# Fitting a minibinder to a YbaB/EbfC protein

The surface this binder covers is a stretch of strand and the helices beside it, on a YbaB/EbfC DNA-binding family protein from Actinocatenispora. Nonpolar side chains make up much of the patch, with charged ones scattered among them. The binder, 89 residues long, meets it with its first two helices.

Target: MPATTDHERAAGAPPREIDETWIEEAVTHYRQLERRRAELADRVAHADVTIRSGDGLVEIVVGADGAFHDVRIADAALRTLTARDLSRTVLGACQQARTAADWARQKLAEQEFGTEPFGPRG

Starting binder: SPERIAAKKDFLRRAILILMNARKSDASRETLFRLAAAAVLLVYRRGGGIAELEIEFDAPEPGEEDDPEDEAEYRRVRDELSATIPPEQ

The two are predicted to dock like this:
Amino acid sequence: MPATTDHERAAGAPPREIDETWIEEAVTHYRQLERRRAELADRVAHADVTIRSGDGLVEIVVGADGAFHDVRIADAALRTLTARDLSRTVLGACQQARTAADWARQKLAEQEFGTEPFGPRG
Amino acid sequence: SPERIAAKKDFLRRAILILMNARKSDASRETLFRLAAAAVLLVYRRGGGIAELEIEFDAPEPGEEDDPEDEAEYRRVRDELSATIPPEQ
Repeated sequence: MPATTDHERAAGAPPREIDETWIEEAVTHYRQLERRRAELADRVAHADVTIRSGDGLVEIVVGADGAFHDVRIADAALRTLTARDLSRTVLGACQQARTAADWARQKLAEQEFGTEPFGPRG
Repeated sequence: SPERIAAKKDFLRRAILILMNARKSDASRETLFRLAAAAVLLVYRRGGGIAELEIEFDAPEPGEEDDPEDEAEYRRVRDELSATIPPEQ
């Protein structure tokens, strides 16, 4: 049985009727969304941010997905800072790195899906 | 002793990466980060095992570095690091 002329429905308009053409378009739309979500996840996984502490003694590389990739500590940090000052510097840098990663993920999601972030990643 | 400094930096890097990637509680993570950095420095200062390393850092006598708050902090981080060592790659 040939289907009706539902192939001419406007893309993106919510259909009020479900038929074989509507289902095919919904599957195609779902596949497109799935592809875009995969592309976003790939961009997030490859987007690194580098944060330096205010004194320049600690650097942190973090992915937009929140994973910490590297921590670099200058030799001078071990010689000139107390344990408490180094701890405070590292904690401050880690907090800044998490904030920057969240901003980067949000910006990437905004580029892909407009002003609505795709959602948090763990 | 550039090798000693490099070893301390590598140990600090590994410890911080383990702690930052292990747990999601921000309050607990902030405490662990403070304790990890302090405890790692205290371990290398106090028990590096090499008098030359302590001299190189111009480290105080072992008793002079023993702030009771730092010592308690060190023990807590040591125990937590021992519990969270990642699997071998």

The structures and binding effects here may be plausible, but all are computed and none is measured. Every swap is in the binder, and each variant is compared with the reference, the best design so far.

## 1. What do K8L + A37V do?

K8 in helix 1 grazes target L78, and A37 in helix 2 rests on target S87. Predicted affinity increases sharply, and both swaps enter the reference. V37 lies against target A83 and L86, while L8 has no lasting contact. Binder K9 gains a hydrogen bond to the backbone of target I73. Valine probably fills the space better than alanine, though its share of the gain is not isolated.

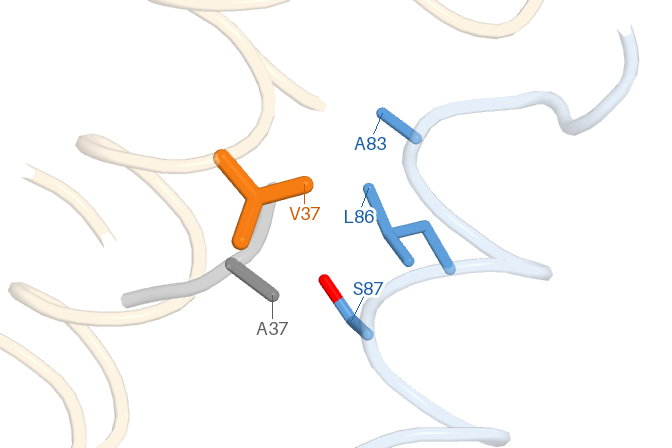
A37V beside target A83, L86 and S87, with the old side chain gray, the new one orange and the target's residues blue. These views use one predicted model apiece and draw its polar contacts as dashes; a bond that most other predictions lack is treated as absent in the text.

## 2. How does E30K + L41N compare?

In helix 2, E30 leans on target L91, and L41 nestles against target L78, A83 and L86. The variant scores below the reference. The binder shifts, K30 loses touch with the target and N41 only brushes A83. A short polar amide is likely a poor substitute for leucine among these nonpolar neighbors.

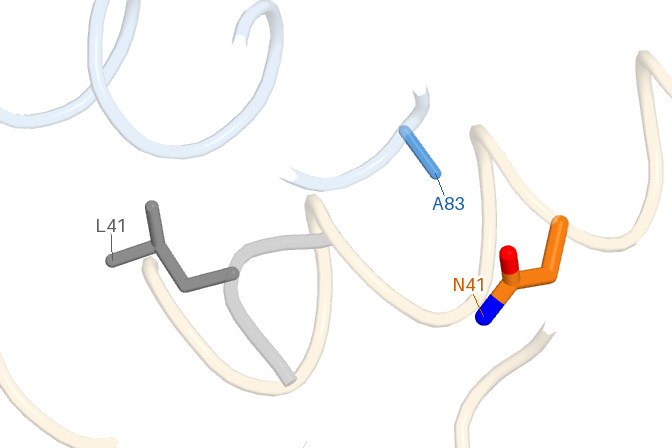
L41N near target A83, with the old binder laid onto the new pose.

## 3. What happens with F33Y + Y44F?

This pair adds a hydroxyl to one helix 2 ring and removes it from another. F33 touches target S87, V90 and L91, and Y44 touches target L78 and R79. The modelled interface deteriorates badly. Y33 retains only L91, and F44 only L78. Burying a hydroxyl at 33 may be costly, but either swap could contribute.

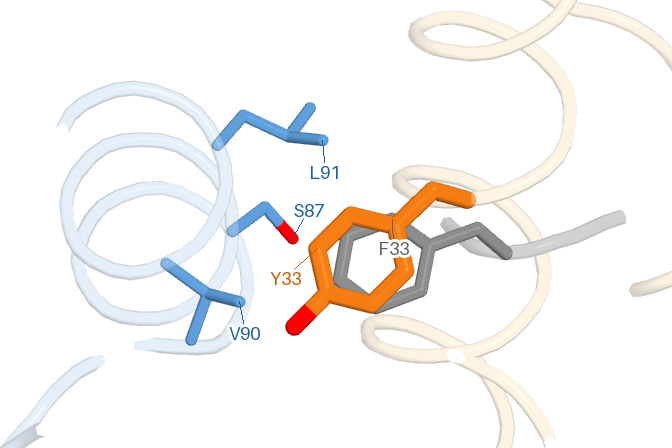
F33Y with target S87, V90 and L91.

## 4. And F33Y + R76A?

F33, against target S87, V90 and L91, again becomes tyrosine, while R76 in helix 4 has no regular target partner. The variant is less likely to bind, by the model. Y33 holds V90 and L91 but loses S87, and A76 stays clear of the target. Two setbacks sharing F33Y suggest that this largely nonpolar spot dislikes the hydroxyl.

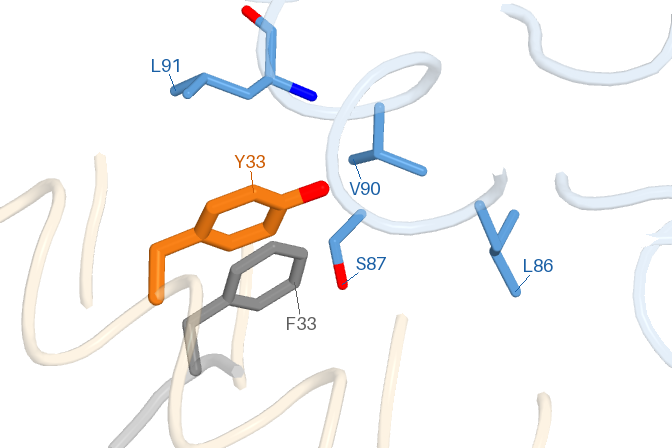
F33Y with target L86, S87, V90 and L91.

## 5. Where does M20S + D70T land?

M20 in helix 1 lies on target F68 and C94. The binder's D70, in helix 4, makes no stable contact. Predicted affinity is essentially unchanged, so the reference stays. S20 keeps F68 and forms a backbone hydrogen bond to target R98, while binder F33 picks up C94. These adjustments may offset the loss of methionine's bulk.

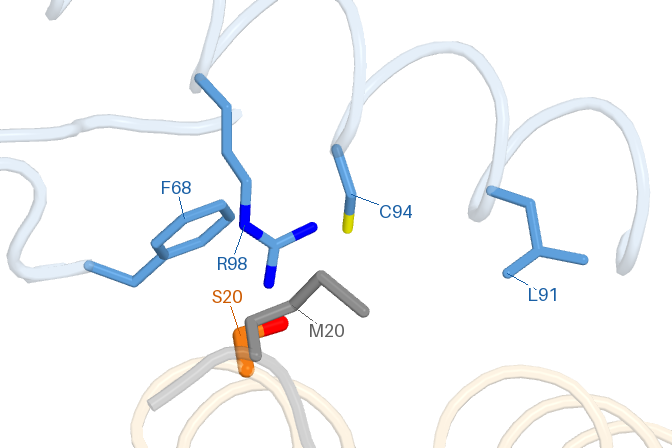
M20S among target F68, L91, C94 and R98.

## 6. What follows from N21Q + L41F?

N21 in helix 1 touches target F68 and hydrogen-bonds to its backbone, while L41 meets target L78, A83 and L86. Predicted affinity decreases. F41 extends its contacts to target L81 and T82, but Q21 lets go of the target. Backbone hydrogen bonds need precise geometry, so glutamine may simply be too long. The larger ring could also crowd the fit.

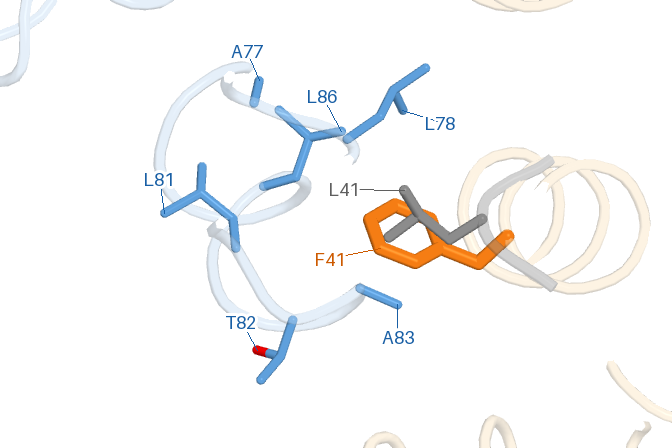
L41F with target A77, L78, L81, T82, A83 and L86.

## 7. How does F33L + R34L fare?

F33 sits on target S87, V90 and L91, and its neighbor R34 only skims S87. The modelled interface improves, and both leucines are carried forward. L33 keeps the ring's partners, and L34 settles against target A83. The extra nonpolar contact is a plausible reason, although leucine may also fit position 33 more comfortably.

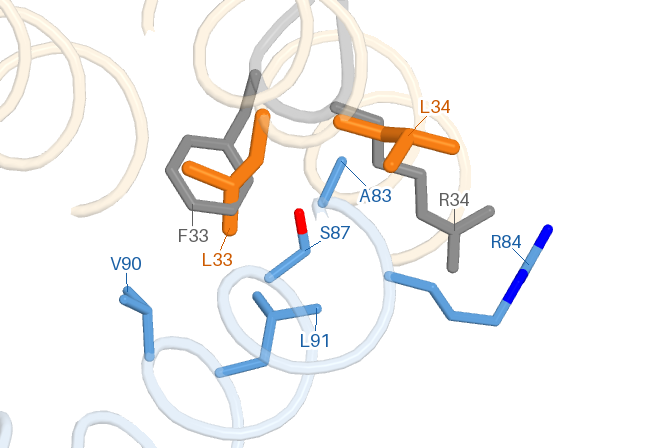
F33L and R34L facing target A83, R84, S87, V90 and L91.

## 8. What about L17H + L41F?

L17 in helix 1 spans target F68, H69, D70 and V71, and L41 now rests on target L78 and A83. This variant scores far below the reference. The model cannot place it with confidence, so there are no reliable new contacts to read. A polar ring may cover the strand poorly, and L41F has now appeared in two setbacks.

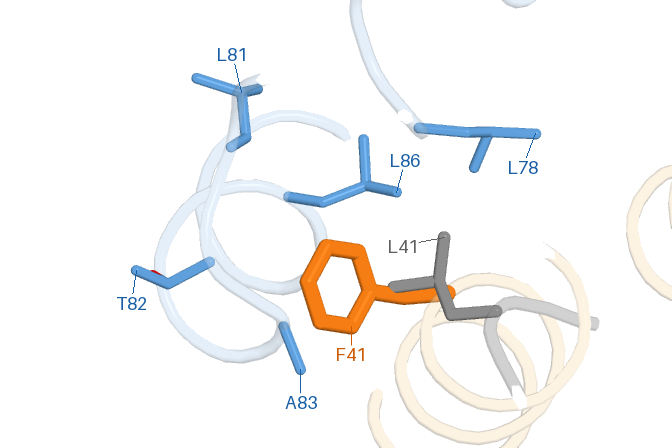
L41F with target L78, L81, T82, A83 and L86.

## 9. What is the effect of L17Q + L34T?

Two leucines turn polar: L17, lying along target F68 through V71, and L34, on target A83. Predicted affinity decreases steeply. Q17 hydrogen-bonds to the F68 backbone but leaves the strand, and T34 just grazes target S87. Binder R13 also loses its salt bridge with target D70. The new hydrogen bond apparently cannot repay so much lost packing.

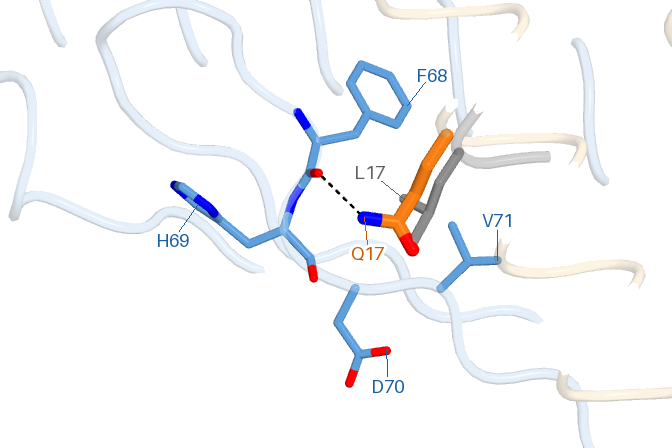
L17Q beside target F68, H69, D70 and V71.

## 10. How does the model treat Y44L + G63D?

Y44 lies against target L78 and R79, whereas G63 is in a loop with no steady hold on the target. The variant scores level with the reference and is not kept. L44 touches L78 alone, and D63 adds no contact. Neither an aromatic ring at 44 nor its contact with R79 seems essential.

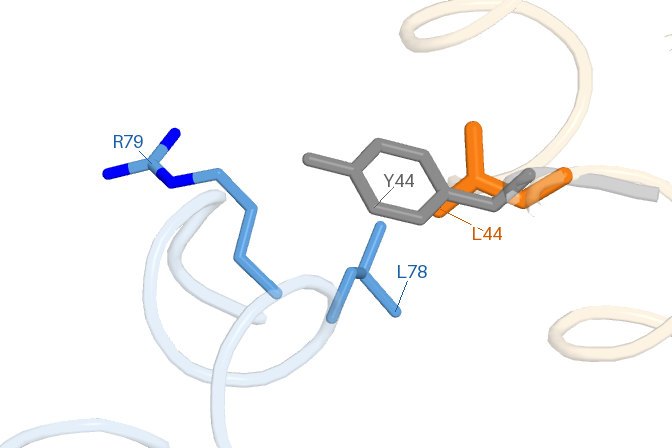
Y44L next to target L78 and R79.

## 11. What comes of L33R + L34R?

L33 covers target S87, V90 and L91, while L34, on target A83, reverts to its starting arginine. The variant is much less likely to bind, by the model. The pose moves, R33 ends up by target A83 and R84, and R34 finds no partner. Burying a charge against V90 and L91 would be expensive, which may explain the shift.

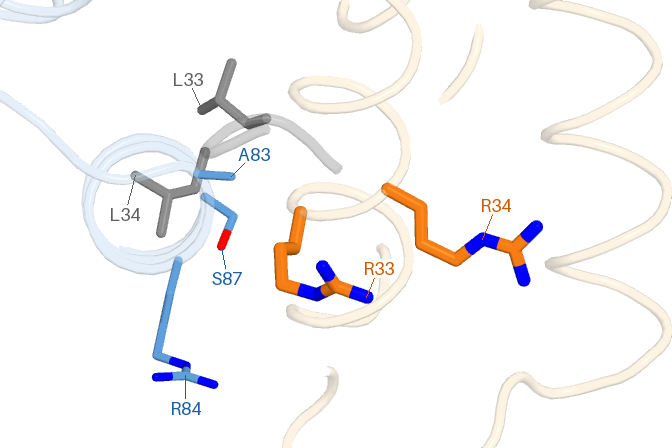
L33R and L34R near target A83, R84 and S87, with the old binder laid onto the new pose.

## 12. What do I5H + K9E bring?

Early in helix 1, I5 brushes target D75 and L78. K9 forms a salt bridge with D75, touches L78 and hydrogen-bonds to the backbone of target I73. The modelled interface deteriorates. H5 moves closer to D75 and L78, but E9 keeps only a glancing contact with I73. Charge reversal is the likely cause, since glutamate repels aspartate and cannot donate lysine's hydrogen bond.

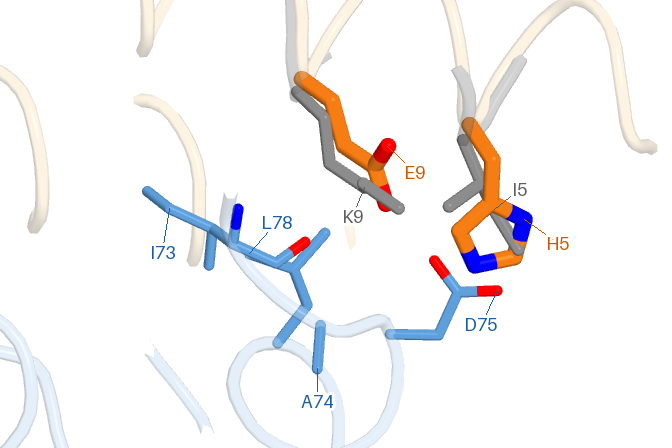
K9E and I5H with target I73, A74, D75 and L78.

## 13. Where does L12N + L34A leave things?

L12 in helix 1 presses on target I73, and L34 on target A83. The result is a large decrease in predicted affinity. No trustworthy pose emerges, so contacts cannot explain it. Removing nonpolar bulk from both helices plausibly leaves too little to seat the binder.

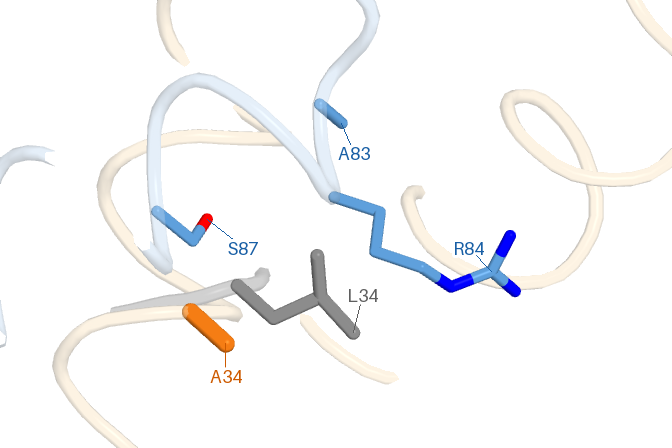
L34A with target A83, R84 and S87.

## 14. How does L12Y + R45E turn out?

L12, against target I73, grows into a ring. R45 in helix 2, which lightly touches target L81 and T82, reverses charge. The variant scores well below the reference, by a wide margin. Y12 still meets I73 and E45 drifts out of contact, changes too modest to explain the drop. Tyrosine may be too bulky here, or the charge at 45 may matter.

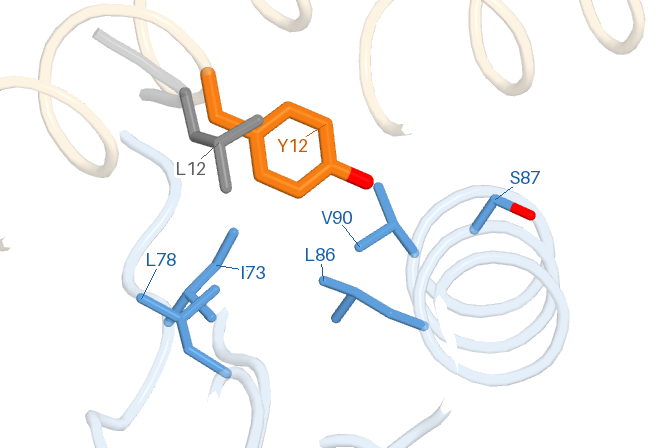
L12Y among target I73, L78, L86, S87 and V90.

## 15. What does A38L + Y44F change?

In helix 2, A38 just reaches target A83, and Y44 rests on target L78 and R79. By the model, this variant is less likely to bind. L38 now sits against A83 and F44 keeps both of tyrosine's partners, so the contacts offer no explanation. Added nonpolar contact does not guarantee a better prediction.

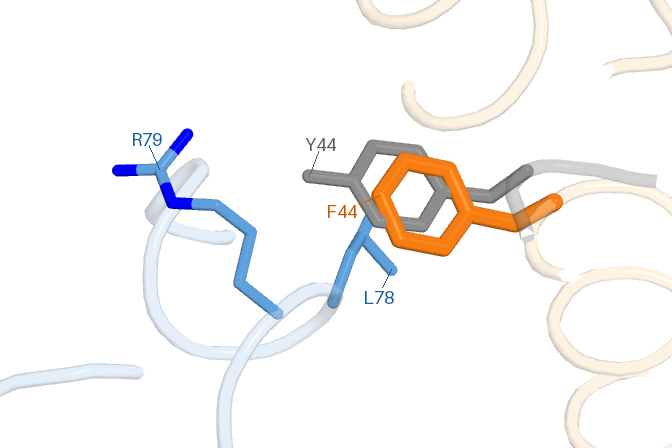
Y44F beside target L78 and R79.

## 16. What happens with R29D + R45D?

R29 in helix 2 lies close to target R98, another positive charge, and R45 skims target L81 and T82. The modelled interface deteriorates markedly. The like-charge pairing disappears, but neither aspartate engages the target. Binder L33, V37 and L41 lose target V90, L86 and L78, respectively. Aspartate is a poor helix former and may unsettle helix 2. Both acidic swaps at 45 also accompany large drops.

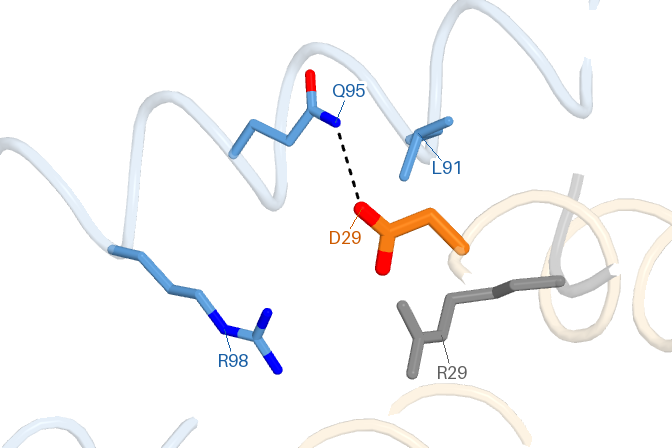
R29D near target L91, Q95 and R98, with the old binder laid onto the new pose.

## 17. How does Y44H + A83G compare?

Y44 touches target L78 and R79. The binder's own A83 sits in a loop and makes no lasting target contact. Predicted affinity increases, and both swaps are kept. H44 retains L78, G83 stays off the target, and binder L41 gains target T82. Helix 2 may seat a little differently, but the contacts do not show which swap helps.

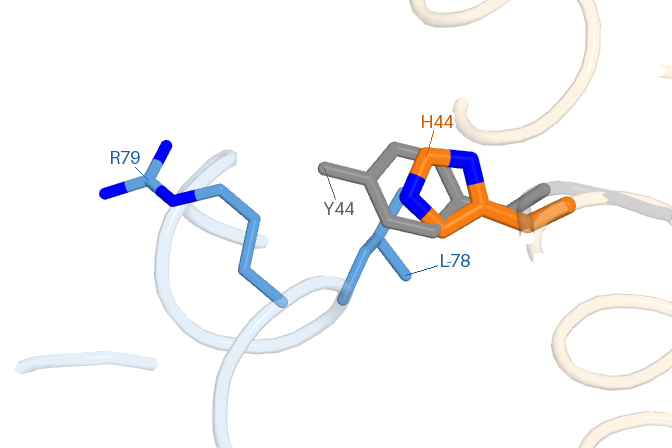
Y44H next to target L78 and R79.

## What this target wants from a binder

The best design is variant 17, which scores far above the start and has a confidently predicted interface. It carries K8L + F33L + R34L + A37V + Y44H + A83G.

Final binder: SPERIAALKDFLRRAILILMNARKSDASRETLLLLAVAAVLLVHRRGGGIAELEIEFDAPEPGEEDDPEDEAEYRRVRDELSGTIPPEQ

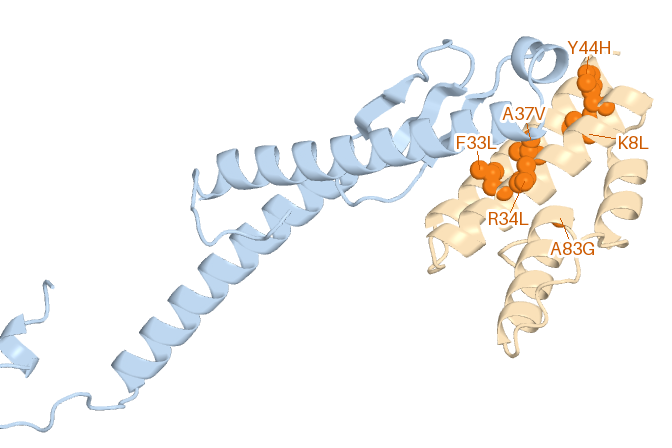
The final complex, with the target pale blue, the binder pale orange and side chains that differ from the start as orange spheres.

Because swaps come in pairs, preferences at single positions are inferences. On helix 1, the predictions favor leucines at 12 and 17, against target I73 and the F68 to V71 stretch, with I16 between them on target V71 and V90. They also favor keeping the polar anchors: K9 for target D75 and the I73 backbone, R13 for target D70, and N21 for the target F68 backbone.

On helix 2, they favor medium-sized aliphatic side chains: L33 on target V90 and L91, and L34, V37 and L41 around target A83, reaching L86 and L78. Position 20 appears to tolerate serine, and 44 takes tyrosine, leucine or histidine.

The predictions argue against polar or charged replacements for the interface leucines, tyrosine at 12 or 33, phenylalanine at 41 or 44, a longer amide at 21, and acids at 9, 29 or 45.